# Side-chain substitutions in a minibinder against a single-stranded DNA-binding protein

A binder for this site had to cover an exposed β-sheet surface on which small and hydrophobic residues lie among charged ones. The chemical problem was to shield the nonpolar patches from water while accommodating those charges and the polar backbone of the strands. The target was the single-stranded DNA-binding protein from Burkholderiales, and the binder was a 94-residue miniprotein. All structures and changes in binding described here were computed, and none was measured.

Target sequence: MIDGLVAGRLYGEAERRTDRAGKAYSLAKVRASTAEGEVLFVNVIAFDDDLCASLHRLRDGDSVALSGSLNPRVWTDKQGNARPALDMVAHRLISMPISDAEQ

Starting binder sequence: MEEEIEDEILEVLLEFLRAGFGEFAVVLIDDEGGARIYIVRMASRSGKPRLAESFEEKWERLREEMRRRRMSRREALEAFAEFLREFLRAILSQ

Folding the sequences together gives this model.
Amino acid sequence: MIDGLVAGRLYGEAERRTDRAGKAYSLAKVRASTAEGEVLFVNVIAFDDDLCASLHRLRDGDSVALSGSLNPRVWTDKQGNARPALDMVAHRLISMPISDAEQ
Amino acid sequence: MEEEIEDEILEVLLEFLRAGFGEFAVVLIDDEGGARIYIVRMASRSGKPRLAESFEEKWERLREEMRRRRMSRREALEAFAEFLREFLRAILSQ
């Protein structure tokens, strides 16, 4: 099992989803730099209501730190090259959204 | 127990990000060889080259220690949290 702790910036906005049973969950992308300076995207899924609420308070570019289980993925770009990505099922989240900073 | 240590690490990583020190991805692998921690990148503060060199030297020594001692997950997280806190203090005291 691989776990990860990621501090990065929210890319875009979190998306709210509802499964057919009516259970809400959220999807988000967090960007972080690699050792070579390339941008790595972590595809975050959150099932916990409090984590979902926290994600939805954030805006594009907001700082976020997450921990969770990682599932390494490989995707194929337009040139046919294999590229790495990370999927995370989030367990913990700490953030400083802009709206909280104004308070 | 380990959740509290993870929270401490997340808080420090967030402080690094807001201080402009860089974005991080940290991977923990726990297998038969013990717990190992890998930092992907921390390279956004170019104005402090001596501090950056000291950080990398200390990190490499800690990584070797984790491997040599076959640290448990808890031991590795505790050592990593302490390392990050010490470095954050050094950055903030400049």

In the starting model, binder helix 1 lay across the target sheet, and binder strand 1 formed backbone hydrogen bonds with target D3, L5 and A7. Each design was made from the running best and compared with it. Below, residues belong to the binder unless identified as the target's.

## Helix 1 and the paired strand

The first design combined D7Q and L17M, and computed binding went up. Q7 still rested against target R92 but gave up the aspartate's salt bridge, while L10 gained contact with that arginine. L17 had touched target G8 and S63, and the longer, flexible methionine also reached target A7 and R9. This wider coverage may have helped, although the substitutions were not tested separately. Both were carried forward in the new running best.

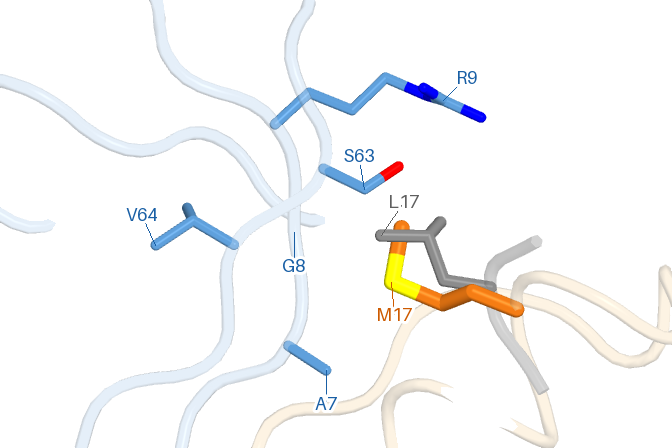
L17M beside target A7, G8, R9, S63 and V64, with the old side chain gray, the new one orange and target residues blue. The close-ups each come from a single predicted structure, whose polar contacts are dashed; the description keeps to bonds found in a majority of the models.

With L10R and M17A, the binder was far less likely to bind, by the model, which could not place it reliably. L10 had nestled among target L5, A65, L66, S67, R92 and I94. Arginine would bring a charge into this largely nonpolar patch, close to another arginine, while alanine would forfeit the reach of M17. Either could have been responsible, and neither was kept.

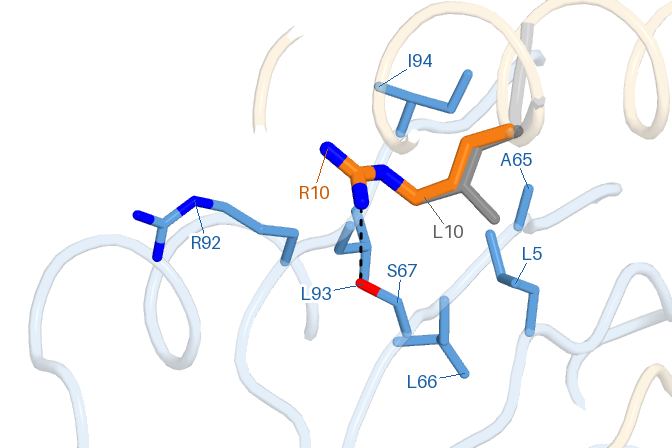
L10R with target L5, A65, L66, S67, R92 and I94.

V27F, in strand 1, left computed binding essentially unchanged. Valine had contacted target L70, and phenylalanine extended to target L86 as well. The added hydrophobic contact brought no evident benefit, so valine stayed.

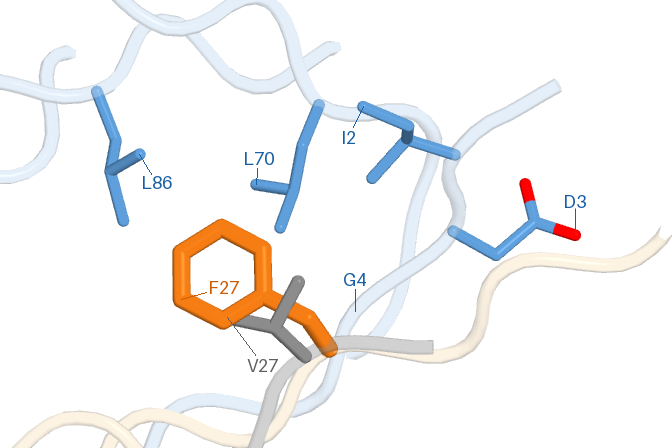
V27F near target L70 and L86.

The calculation strongly disfavored L13K with V40T and gave no dependable binding geometry. L13 in helix 1 had lain against target A7, and V40 in strand 2 against target T34. Both substitutions made a nonpolar contact more polar, and lysine may have been particularly costly to shield from water. The pair was discarded.

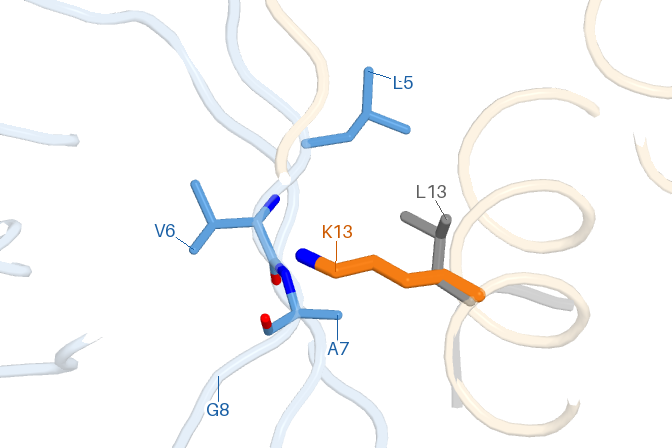
L13K, laid onto the earlier design's pose, beside target L5, V6, A7 and G8.

E3W with L28N was predicted to destabilize the complex. At the start of helix 1, tryptophan still touched target R92 but lost the glutamate's salt bridge and backbone hydrogen bond to it. In strand 1, N28 retained the backbone pairing with target D3 and added a hydrogen bond and packing there. R45 also came near the like-charged target R9. The electrostatic costs may have outweighed the new contacts, and the running best stood.

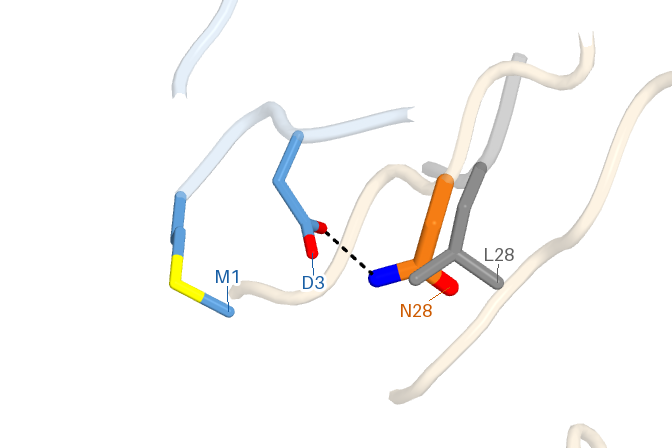
L28N next to target M1 and D3.

## The helix face over the sheet

L10F alone sent computed binding sharply down, leaving the binder's position uncertain. Phenylalanine is hydrophobic like leucine, so shape was the likelier difficulty: a rigid ring may not have fitted the space between target L5, A65 and I94. Leucine was retained.

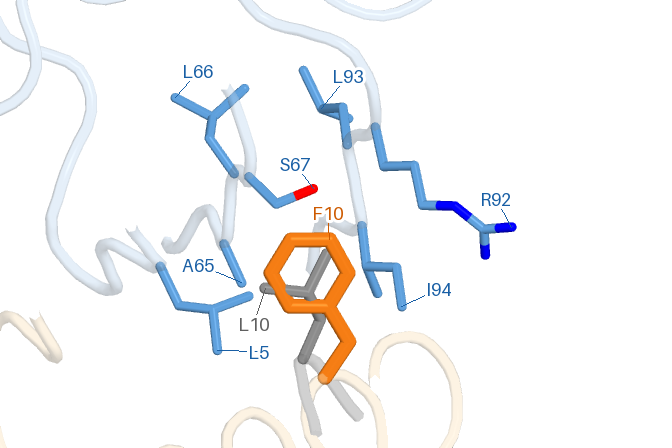
L10F among target L5, A65, L66, S67, R92 and I94.

One helical turn along, L13W was computed to be highly unfavorable and yielded no reliable complex. Leucine had only touched the small target A7. The much larger indole may have crowded the target strand or the binder's own fold, and it was not adopted.

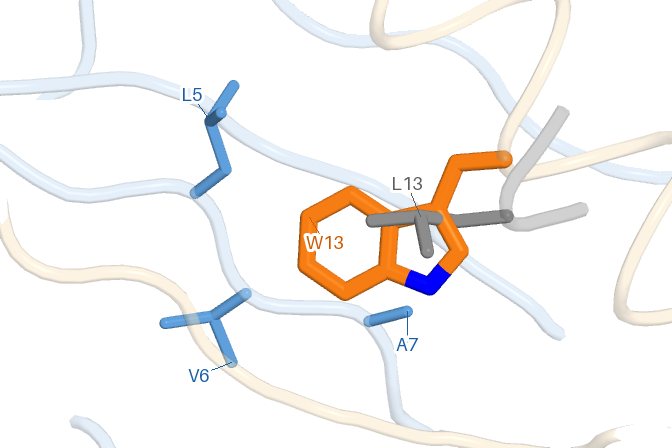
L13W beside target L5, V6 and A7.

For Q7K with I29F, computed binding went down. K7 lay against target R92 as glutamine had, now bringing positive charges together. In strand 1, I29 had only grazed target M1 and I2, whereas F29 packed against the latter. Charge repulsion was a plausible cause, though an effect of the ring could not be excluded. Both substitutions were dropped.

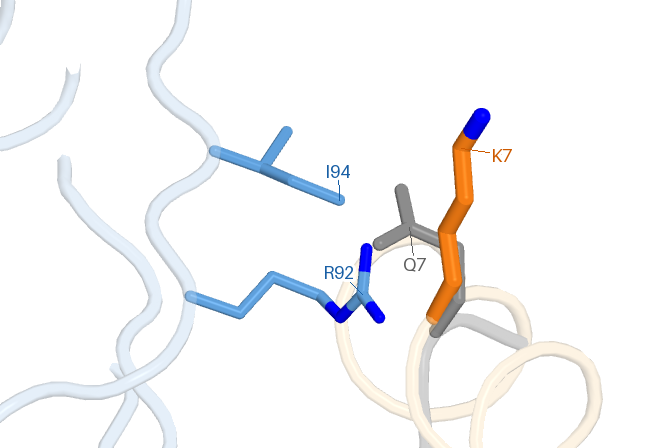
Q7K near target R92 and I94.

I9W with L14F was heavily disfavored by the calculation, and no trustworthy arrangement emerged. I9 had rested on target L5, and L14 on target S63, V64, I94 and S95. Aromatic rings at these helix positions may have kept the helix from settling onto the sheet, but their separate effects were unknown. Neither was carried forward.

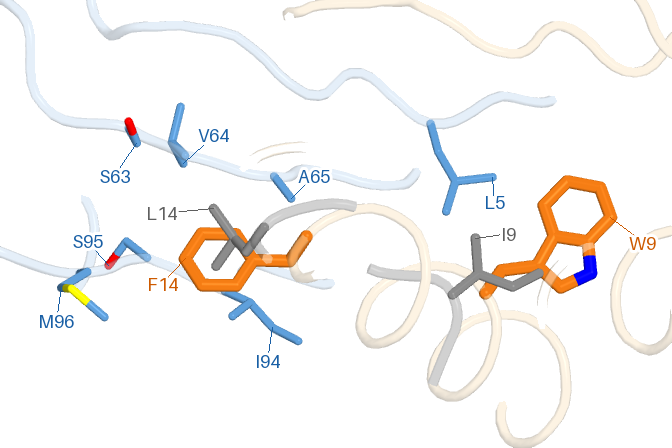
L14F and I9W with target L5, S63, V64, I94 and S95.

## Polar contacts and neighboring packing

E23K, in the loop before strand 1, made the binder less likely to bind, by the model. Glutamate had formed a salt bridge with target R9, hydrogen-bonded to target S33 and packed against target G8 and A32. Lysine lost these interactions and sat near the positive charges of target R9 and R31. The result was consistent with a preference for an acid here, and E23 remained.

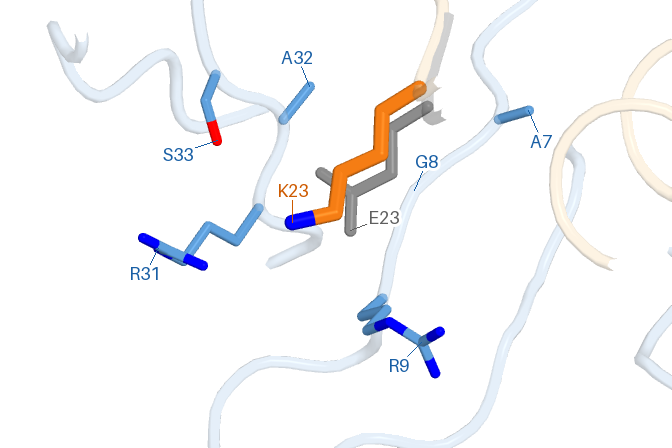
E23K near target R9, R31, A32 and S33.

The calculation disfavored L14H. Histidine hydrogen-bonded to target S63 and touched target A65, S95 and M96, but lost leucine's packing on target V64 and I94. Elsewhere, L13 left target A7, and E6 lost its hydrogen bond to target S67 and approached the like-charged target D3. The new hydrogen bond apparently did not repay the disturbance along the helix, so leucine was kept.

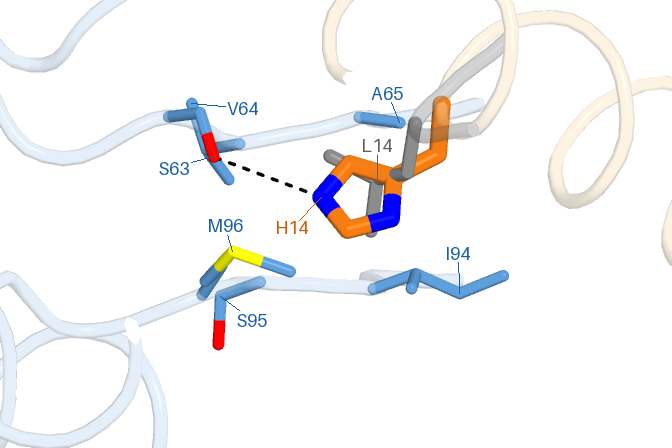
L14H among target S63, V64, A65, I94, S95 and M96.

Computed binding fell steeply for L13Y with L28H, and the model could not settle on a binding mode. Tyrosine put another large ring where leucine had met target A7, recalling L13W. Histidine altered a strand position whose backbone had paired with target D3, and may also have contributed. The design was set aside.

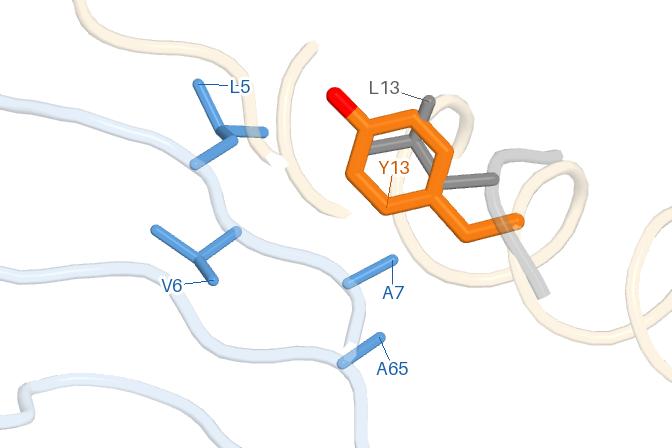
L13Y beside target L5, V6, A7 and A65.

E11H with V26H was predicted to destabilize the complex greatly. H11, in helix 1, made only marginal contact with target I94, against which glutamate had packed. H26 kept the backbone hydrogen bond to target L5 but lost valine's packing on it, and D30 lost its backbone pairing with target M1. New contacts from Q7 to target I94 and a salt bridge from E23 to target R31 did not compensate. Looser packing and a frayed strand pair may explain the loss, and the running best was unchanged.

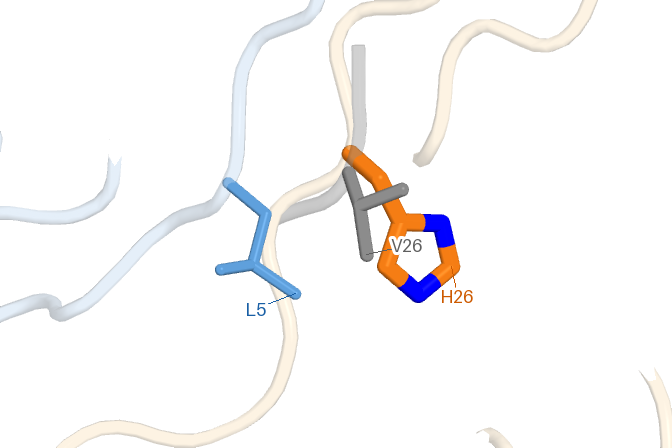
V26H next to target L5.

E6Y with L10M made no appreciable difference to computed binding. Tyrosine exchanged the glutamate's hydrogen bond to target S67 for one to target D3, and leaned on target L5. Methionine preserved most of leucine's contacts, losing target S67 and gaining target L93. Its flexible chain may have fitted where phenylalanine's ring had not. The pair was not adopted.

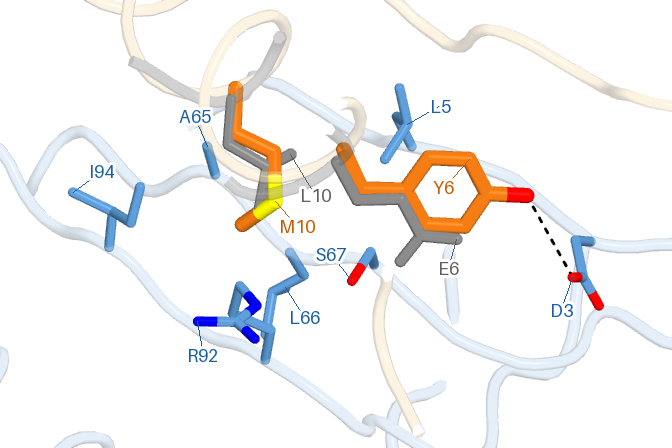
L10M and E6Y with target D3, L5, A65, S67, R92 and I94.

## Flanking positions and the central patch

L10F with R73Y was computed to be very unfavorable, with no well-defined placement on the target. Tyrosine removed the charge through which R73, in helix 3, had formed a salt bridge with target D3. Because L10F alone had caused a large loss, the effect of R73Y could not be judged. Neither was retained.

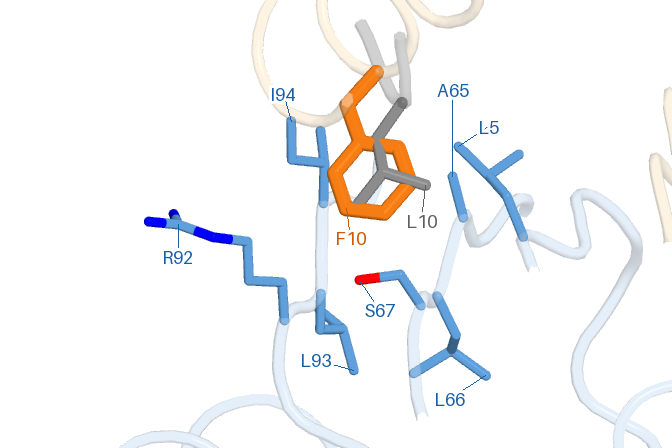
L10F with target L5, A65, L66, R92, L93 and I94.

M42S, in the loop after strand 2, raised computed binding substantially. Methionine had contacted target S33 and T34, whereas serine touched only the former. E6 gained packing on target L5, while L13 lost contact with target A7, and E23 with target G8. These contacts did not explain the size of the gain, although a small polar residue may have eased crowding or suited the loop better. This design became the running best.

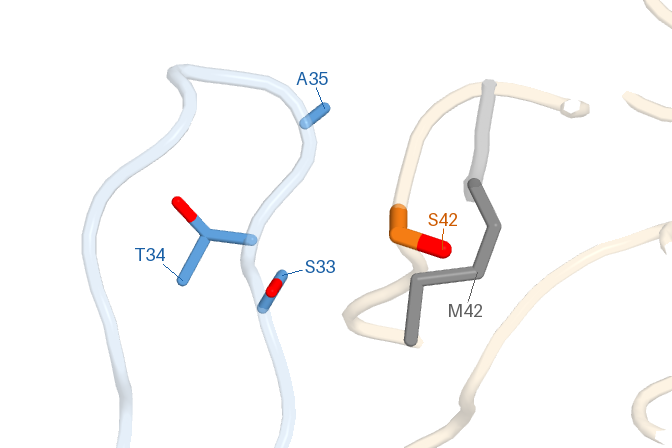
M42S beside target S33, T34 and A35.

Adding L10F and D30E to it made binding far less likely, by the model, and no reliable orientation was found. D30 had paired through its backbone with target M1, which glutamate could in principle also do. The phenylalanine in the central patch was the more probable cause, given its earlier effect alone. Both substitutions were rejected.

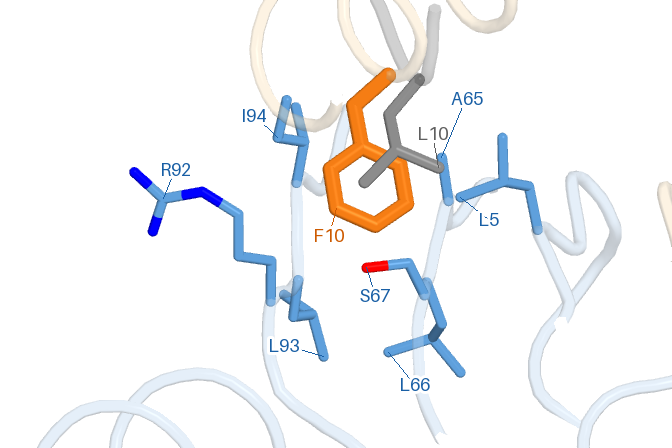
L10F against target L5, A65, S67, R92 and I94.

## The interface as a whole

The best design overall carried D7Q, L17M and M42S. It was strongly favored over the starting binder by the calculation, and its interface was modelled with confidence.

Final binder sequence: MEEEIEQEILEVLLEFMRAGFGEFAVVLIDDEGGARIYIVRSASRSGKPRLAESFEEKWERLREEMRRRRMSRREALEAFAEFLREFLRAILSQ

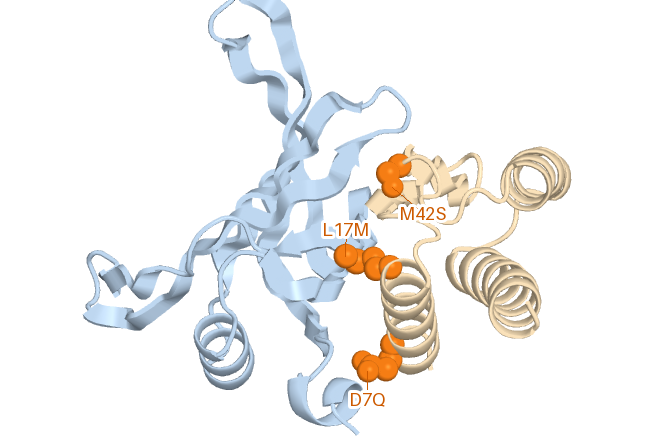
The final complex, with the target pale blue, the binder pale orange and the side chains that differ from the start as orange spheres.

The predictions favored an aliphatic helix face over the target sheet. Leucine suited position 10, over target L5, A65 and I94, and position 14, over target V64 and I94. Methionine was tolerated at 10 alongside E6Y, and belonged to a favorable pair at 17, near target A7 to R9. Position 13 fared best as leucine even though its contact with target A7 was dispensable, which suggested a constraint of space or folding.

Around this core, the predictions favored backbone pairing from F24, V26, L28 and D30 to target A7, L5, D3 and M1, with valine packing on target L5. They also favored acids at 3 and 23, facing target R92 and R9, and a small serine at 42 beside target S33. The features to avoid were rings at 10, 13 and 14, and positive charge near the target's arginines, although several of these were tested only in pairs. Additional contacts alone did not reliably raise computed binding.